Student: One residue stands out in this site on a cyanobacterial DUF2993 domain-containing protein: the aspartate ending the chain, an acid beside a largely hydrophobic surface.

The target: MKRESSRFSQQAINRIAEIAIASQLKQDVDLSVNIAATLKQLAKGQIDAIVILIERLVLSRNLKTEAFQLDIGAVTVKPLSALKGQIKLLHPSQGKLSVVINENDLTTALNQAIAQNSPQLNQITSPVRCSLVNNTITIQLKPNPLSDETESIVLMALPPSEQKSKQGIVWQHSLSSHPSSQQSNPSWASDVIASLDRLLNLKDFEQKGLFLTVQEIQIADGKLRLNADAFIQEFPPD

The starting binder, 67 residues with three helices: EDDEFERVLEEFARLLRFFFRDDRREFRRRFERIRREAPPSGRSSRMFEGLYALVDLLLRLVVPPRR

This is the structural model for those sequences.
């Protein structure tokens, strides 16, 4: 006995999407794709929604993510444009990107970035350790690995209103020691922060025609959660 | 009705098995060649084109375009 046809076709469309993405990611990930569209809608270039969930996706610069989710609203693709190697939309579409990064994977990726970007610092200091708690990133290292002395910096993401117009995360340095402290940031801080900024650059998520604006950064319980609005208009030919 | 949809989906799935981690340009070339050589009927052809457009869109959204 055949099942309800719309449910069967929906499952097949989702499976086709998953196979296509998985074949191009070249990674062993947990992938789930949900396409809200019938074949009749697709024949007209109409899609009501796209949800892509990827677990354990490794981004550029070896940044492992715990979760990557892209939600796109209604899309209408001009059918003839796709045959010409273009994706042109009848109307701009909106969506959301959500990324979750745990502190161990952030620590690993940051140490690799420091080794690439600041090799002299990497030879002098211990590896860094990141802690993701209470809306902060705390980055700690030993300036002399043979000493038991540690130094740290505390970073807070700027308020969401200040993130909306930027493709990257902007950090506010918190001098969380005593108010009477004369301590400036440690000498290693600028190199480490620069590596962090490159690591969390939204251009690694951005495609031609997909524009991302940071909406919110939540840091708690050993995780960094980045939420961005997405705007889609068209993609040029390959 | 349901048989037409299933046939279109099965044919498109067969196309995907030639998709050997090539980039989007190579996928498009293979799809275009196969479609020209064995086009489906008129309604099925539009469904095929819709599936291709969906796949092309998804790859542009998720797979980075350059190194």

Tutor: That aspartate is the target's D238. Every structure and binding change here is computed, reflecting how a model rates each variant's interface, and none is measured.

Student: Tell me whether L54->V + L57->I + R60->H + P65->S, in helix 3, affects binding.

Tutor: It seems to: predicted binding weakens sharply, and no reliable pose emerges. In the starting binder, L54 rests against target I35 and L42, and L57 against target I87. R60 forms a salt bridge with target D238 and hydrogen bonds to the G85 and P236 backbones. Histidine probably lacks that reach, but no substitution is isolated.

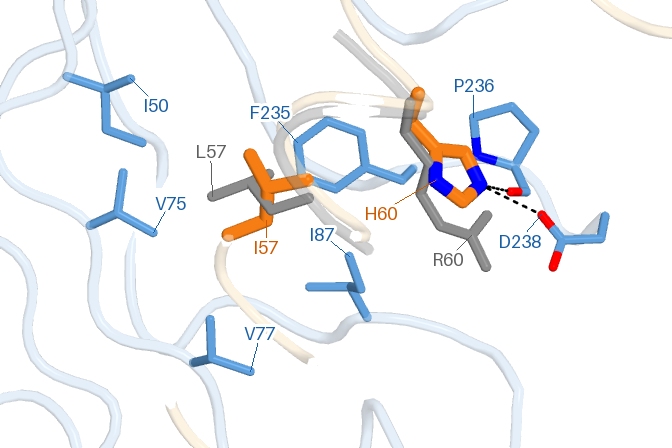
R60->H and L57->I near target I87, F235 and D238, with old side chains gray, new ones orange and target residues blue. Throughout, dashed lines are the polar contacts of just the one model drawn; the text counts only contacts that most of the models share.

Student: Is L51->M + L54->I a poorer binder than the running best?

Tutor: Yes, far poorer in the prediction, with no dependable pose. Binder L51 originally meets target L39, next to L54's patch. Both replacements are hydrophobic, so shape may matter here.

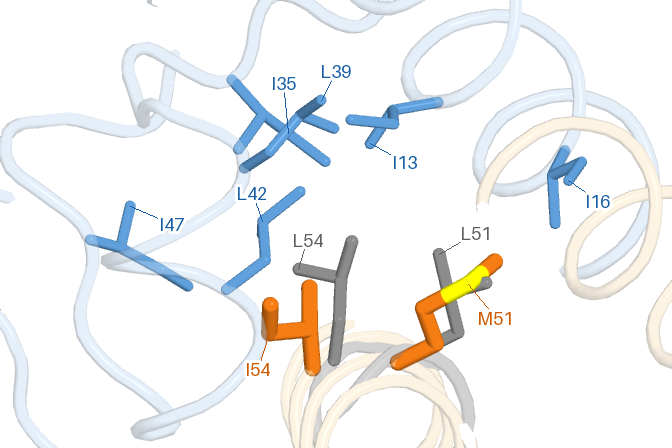
L54->I and L51->M near target I35, L39 and L42.

Student: Which way does affinity move with F5->S + R28->F + A53->K + V55->I?

Tutor: The predicted affinity stays about put. In helix 1, S5 gives up most of the phenylalanine's contact with target L39 and K40, and in helix 2, F28 loses target G85. Meanwhile binder K53 hydrogen bonds to the target's Q86 backbone, and I55 extends from target A20 to I16 and A17. Gains may offset losses, and the starting design stays.

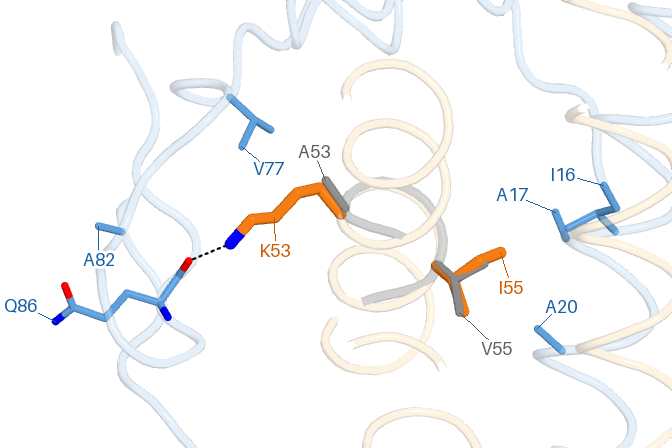
V55->I and A53->K near target I16, A17, A20 and Q86.

Student: My colleague thinks E6->L + F19->L + V55->F + R60->I binds more poorly. Is that true?

Tutor: The prediction agrees. Binder L6 still touches target F8, L19 gains target A20 and Q24, and F55 spreads onto target I16 and A17. I60 retains target I87 and F235 but loses the arginine's hydrogen bonds and salt bridge, a plausible cost.

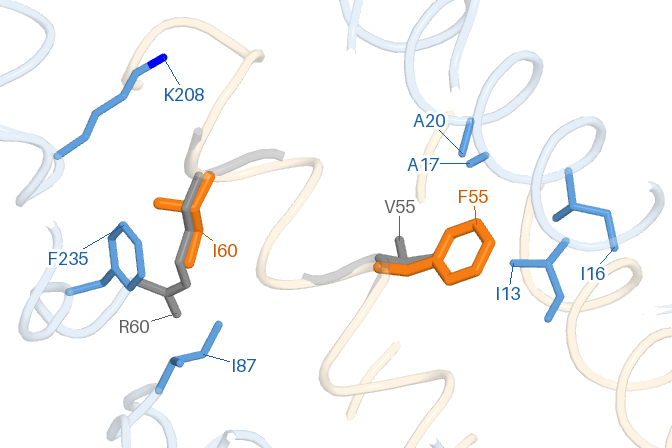
R60->I and V55->F near target I16, A20, I87 and F235.

Student: Any benefit from F5->E + F20->I + L61->M + V63->A?

Tutor: Yes, a predicted benefit, making this the running best. Binder E5 keeps target L39 and adds a hydrogen bond to S9, while I20 finds target S23. Flexible M61 trades target L70 for I50 and F235, and A63 keeps target Q24. The four share the credit.

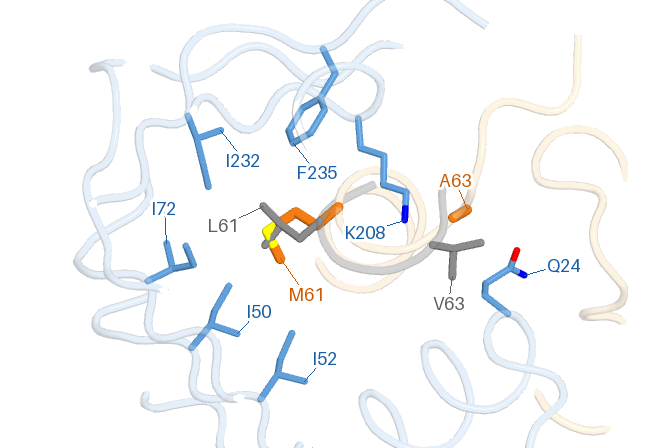
L61->M and V63->A near target Q24, I50 and F235.

Student: With R24->V + R25->Q + M47->P + R60->N, would the complex be more or less stable?

Tutor: Much less stable, the model predicts, and it cannot place the binder reliably. All three arginines engaged target D238, so the acid loses those partners. Proline could also distort helix 3 where binder M47 met target L39.

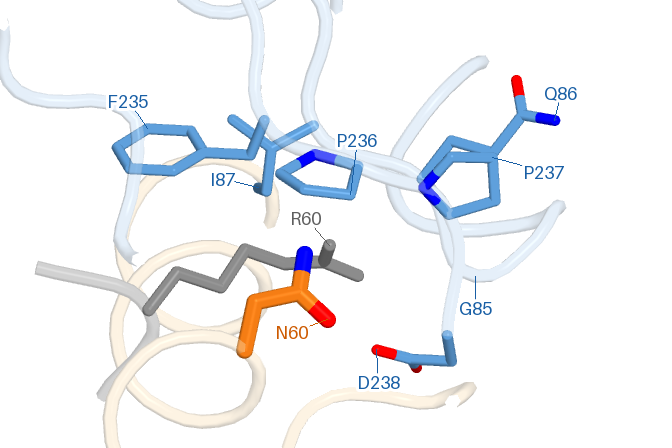
R60->N, laid onto the earlier design's pose, near target G85, P236 and D238.

Student: Does D2->L + L9->Q + L16->M + M61->D affect binding?

Tutor: It seems to: predicted binding falls steeply, leaving no trustworthy pose. Binder D2 had hydrogen bonded to target S5, L9 lay against target S9, A12 and L39, and L16 against target I16 and I19. Polar glutamine at 9 and charged aspartate at 61 probably suit their greasy surroundings poorly.

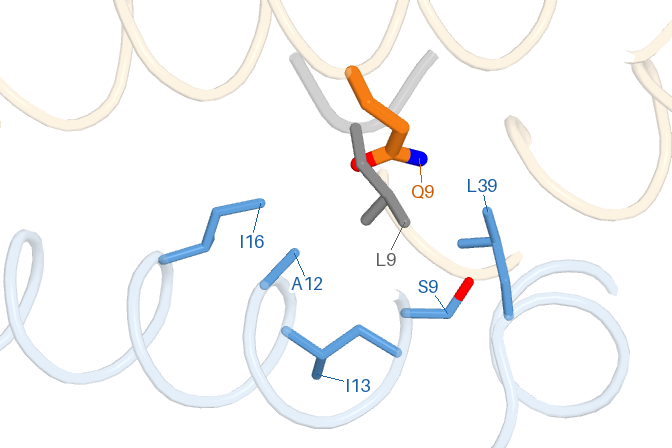
L9->Q, laid onto the earlier design's pose, near target S9, A12 and L39.

Student: Is R25->A + E26->R + L59->I + A63->V a poorer binder?

Tutor: No, it is predicted to be about equivalent, and the running best stands. Binder A25 lets go of target D238, suggesting that this arginine is dispensable, and position 26 has no steady contact either way. I59 keeps target Q24 but loses A20, while V63 adds target L25.

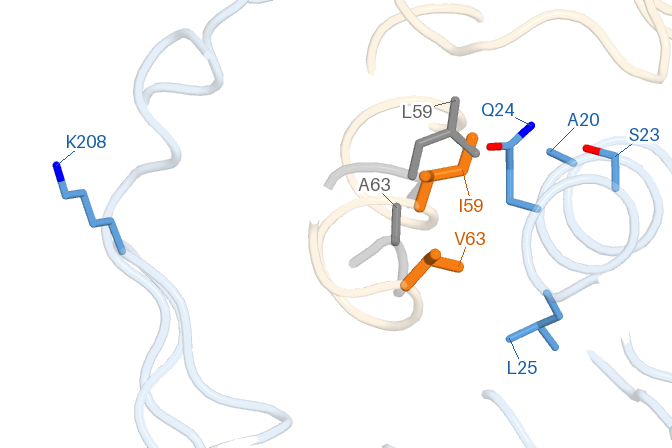
L59->I and A63->V near target A20, Q24 and L25.

Student: Where does affinity go with F12->L + R35->Y + L58->I + R60->N?

Tutor: Far downward in the prediction, with no credible pose. Binder F12 had covered target I16, L58 sat among target A17, I21 and I50, and R35 only grazed target L83. Losing R60 again is suspicious, though reshaping the hydrophobic contacts could matter as much.

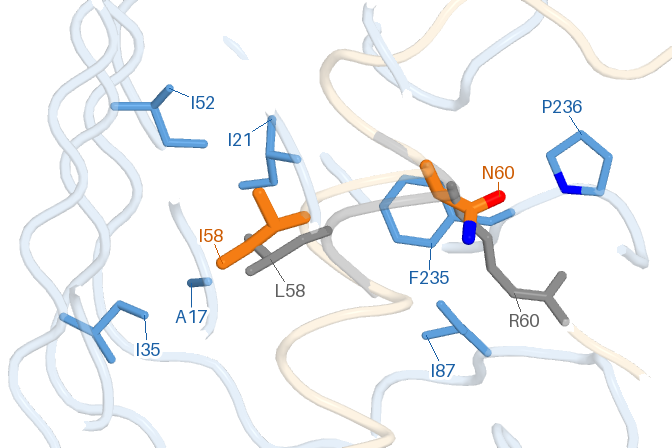
R60->N and L58->I near target A17, I21, F235 and P236.

Student: My colleague expects poorer binding from E5->Y + R21->Q + E32->D + D56->A. Your opinion?

Tutor: The model sides with your colleague. Binder Y5 touches target L39 and K40 but drops the hydrogen bond to S9, and A56 nearly leaves target I87. Positions 21 and 32 had little contact to lose. Binder D2 also releases target S5, so helix 1 may be less well anchored.

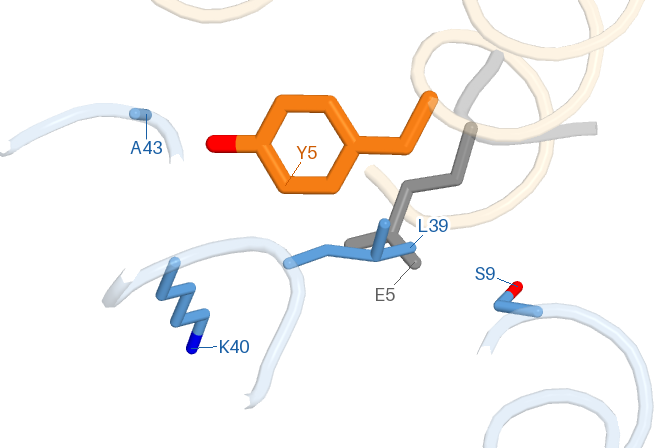
E5->Y near target S9, L39 and K40.

Student: Any benefit from V8->A + L16->I + R17->K + L51->A?

Tutor: None; it is a large predicted liability. Binder A8 loses a faint contact with target L39, I16 only brushes the target helix, K17 leaves target I19, and A51 no longer reaches target L39. Thinner hydrophobic packing is the likely cause.

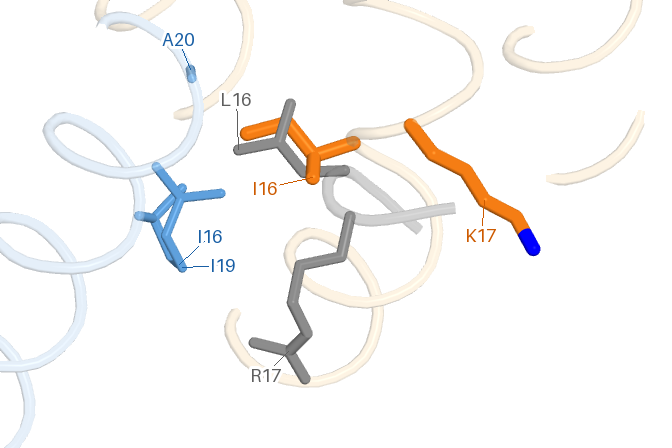
L16->I and R17->K near target I16, I19 and A20.

Student: Would R46->I + G50->M make the complex more or less stable?

Tutor: Much less stable, as modelled. Both helix 3 positions had only skimmed the target. Now I46 meets target A43, and M50 meets target L42, A43, G45, V77 and A82, but binder A13 and R17 lose target I16 and I19. Perhaps bulk in the glycine's place shifts the binder.

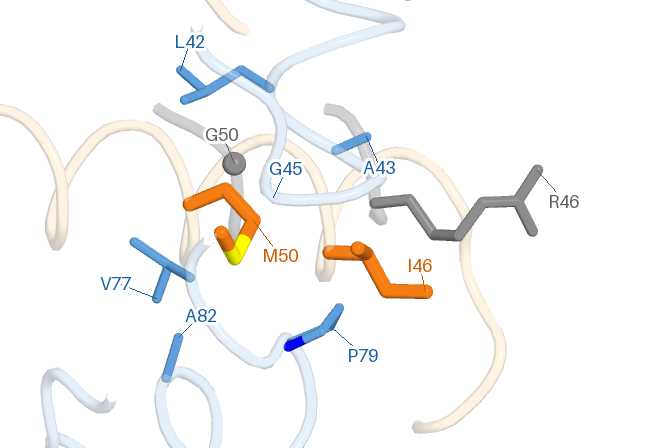
G50->M and R46->I near target L42, A43, V77 and A82.

Student: Tell me whether V62->F + P65->L affects binding.

Tutor: It seems to: predicted binding improves, and this becomes the running best. At the end of helix 3, F62 keeps target I21 and Q24 and also reaches I52 and L70. L65 lies against target L25 and F205, where proline only grazed Q207. The larger side chains appear to fill available hydrophobic space.

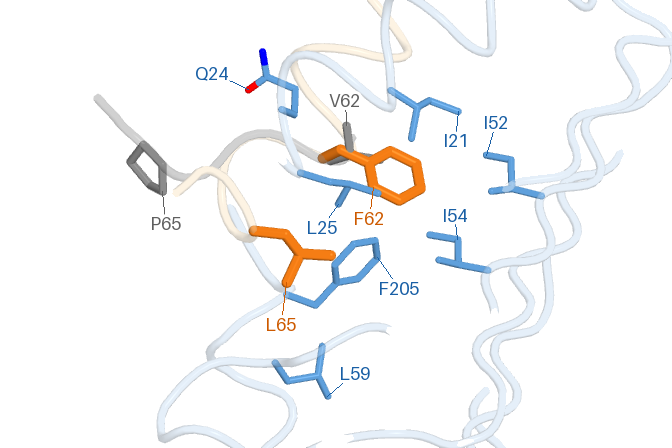
V62->F and P65->L near target I21, L25, I52 and F205.

Student: Is E5->D + M47->Q poorer than that?

Tutor: No, its predicted binding is comparable, and it is not carried forward. Both new residues still touch target L39. The shorter D5 loses the hydrogen bond to target S9, so that bond seems inessential.

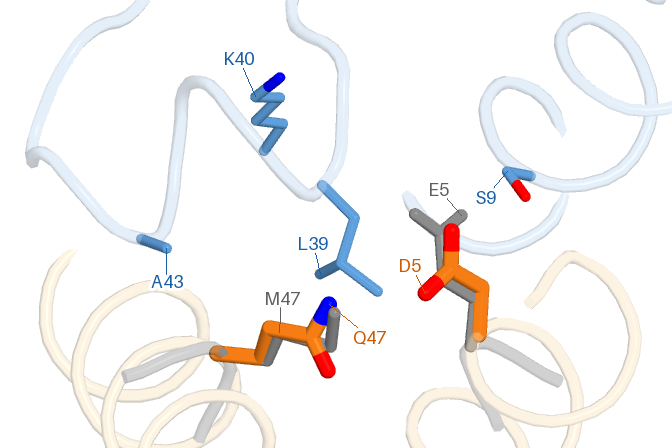
E5->D and M47->Q near target S9 and L39.

Student: Which direction does affinity take with F31->I + E49->V + Y52->H + L59->I?

Tutor: Upward, by prediction, so all four are kept. Binder V49 replaces a charge beside target L83 and adds P79, plausibly a better match for that nonpolar patch. The others keep their target partners: L83 for I31, A82 and L83 for H52, and A20 and Q24 for I59.

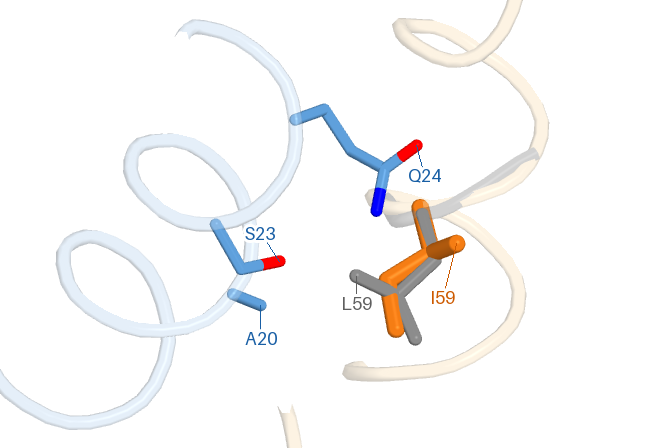
L59->I near target A20, S23 and Q24.

Student: Which design is best overall?

Tutor: That candidate, which carries F5->E + F20->I + L61->M + V63->A, then V62->F + P65->L, then F31->I + E49->V + Y52->H + L59->I. It is predicted to bind far better than the start, with a confidently modelled interface.

Its sequence: EDDEEERVLEEFARLLRFFIRDDRREFRRRIERIRREAPPSGRSSRMFVGLHALVDLLIRMFAPLRR

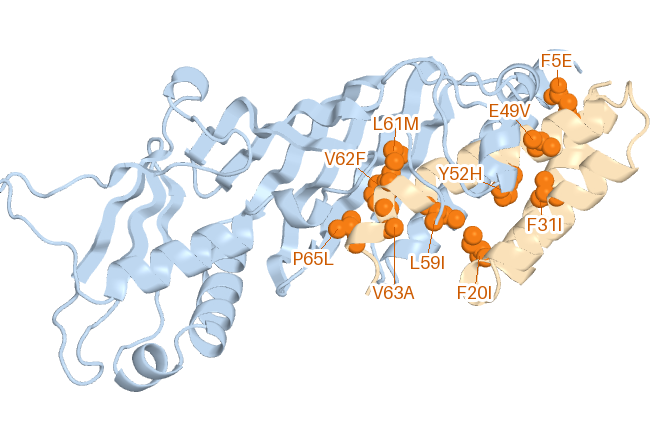
The final complex, with the target pale blue, the binder pale orange and side chains that differ from the start as orange spheres.

Student: So what does this target want?

Tutor: The predictions favor a broad hydrophobic face: leucines at binder 9, 16, 51, 54, 57 and 58, an aromatic at 62 reaching target I52 and L70, leucine at 65 against target F205, and a small nonpolar residue at 49 by target P79. They also favor arginine at 60, bonding to the target backbone near D238. Binder positions 5, 25 and 47 are more forgiving.

They disfavor candidates with bulk at 50, polar residues at 9 and 61, smaller or beta-branched replacements for those leucines, or no arginine at 60. Because substitutions came in groups, each of these preferences remains an inference.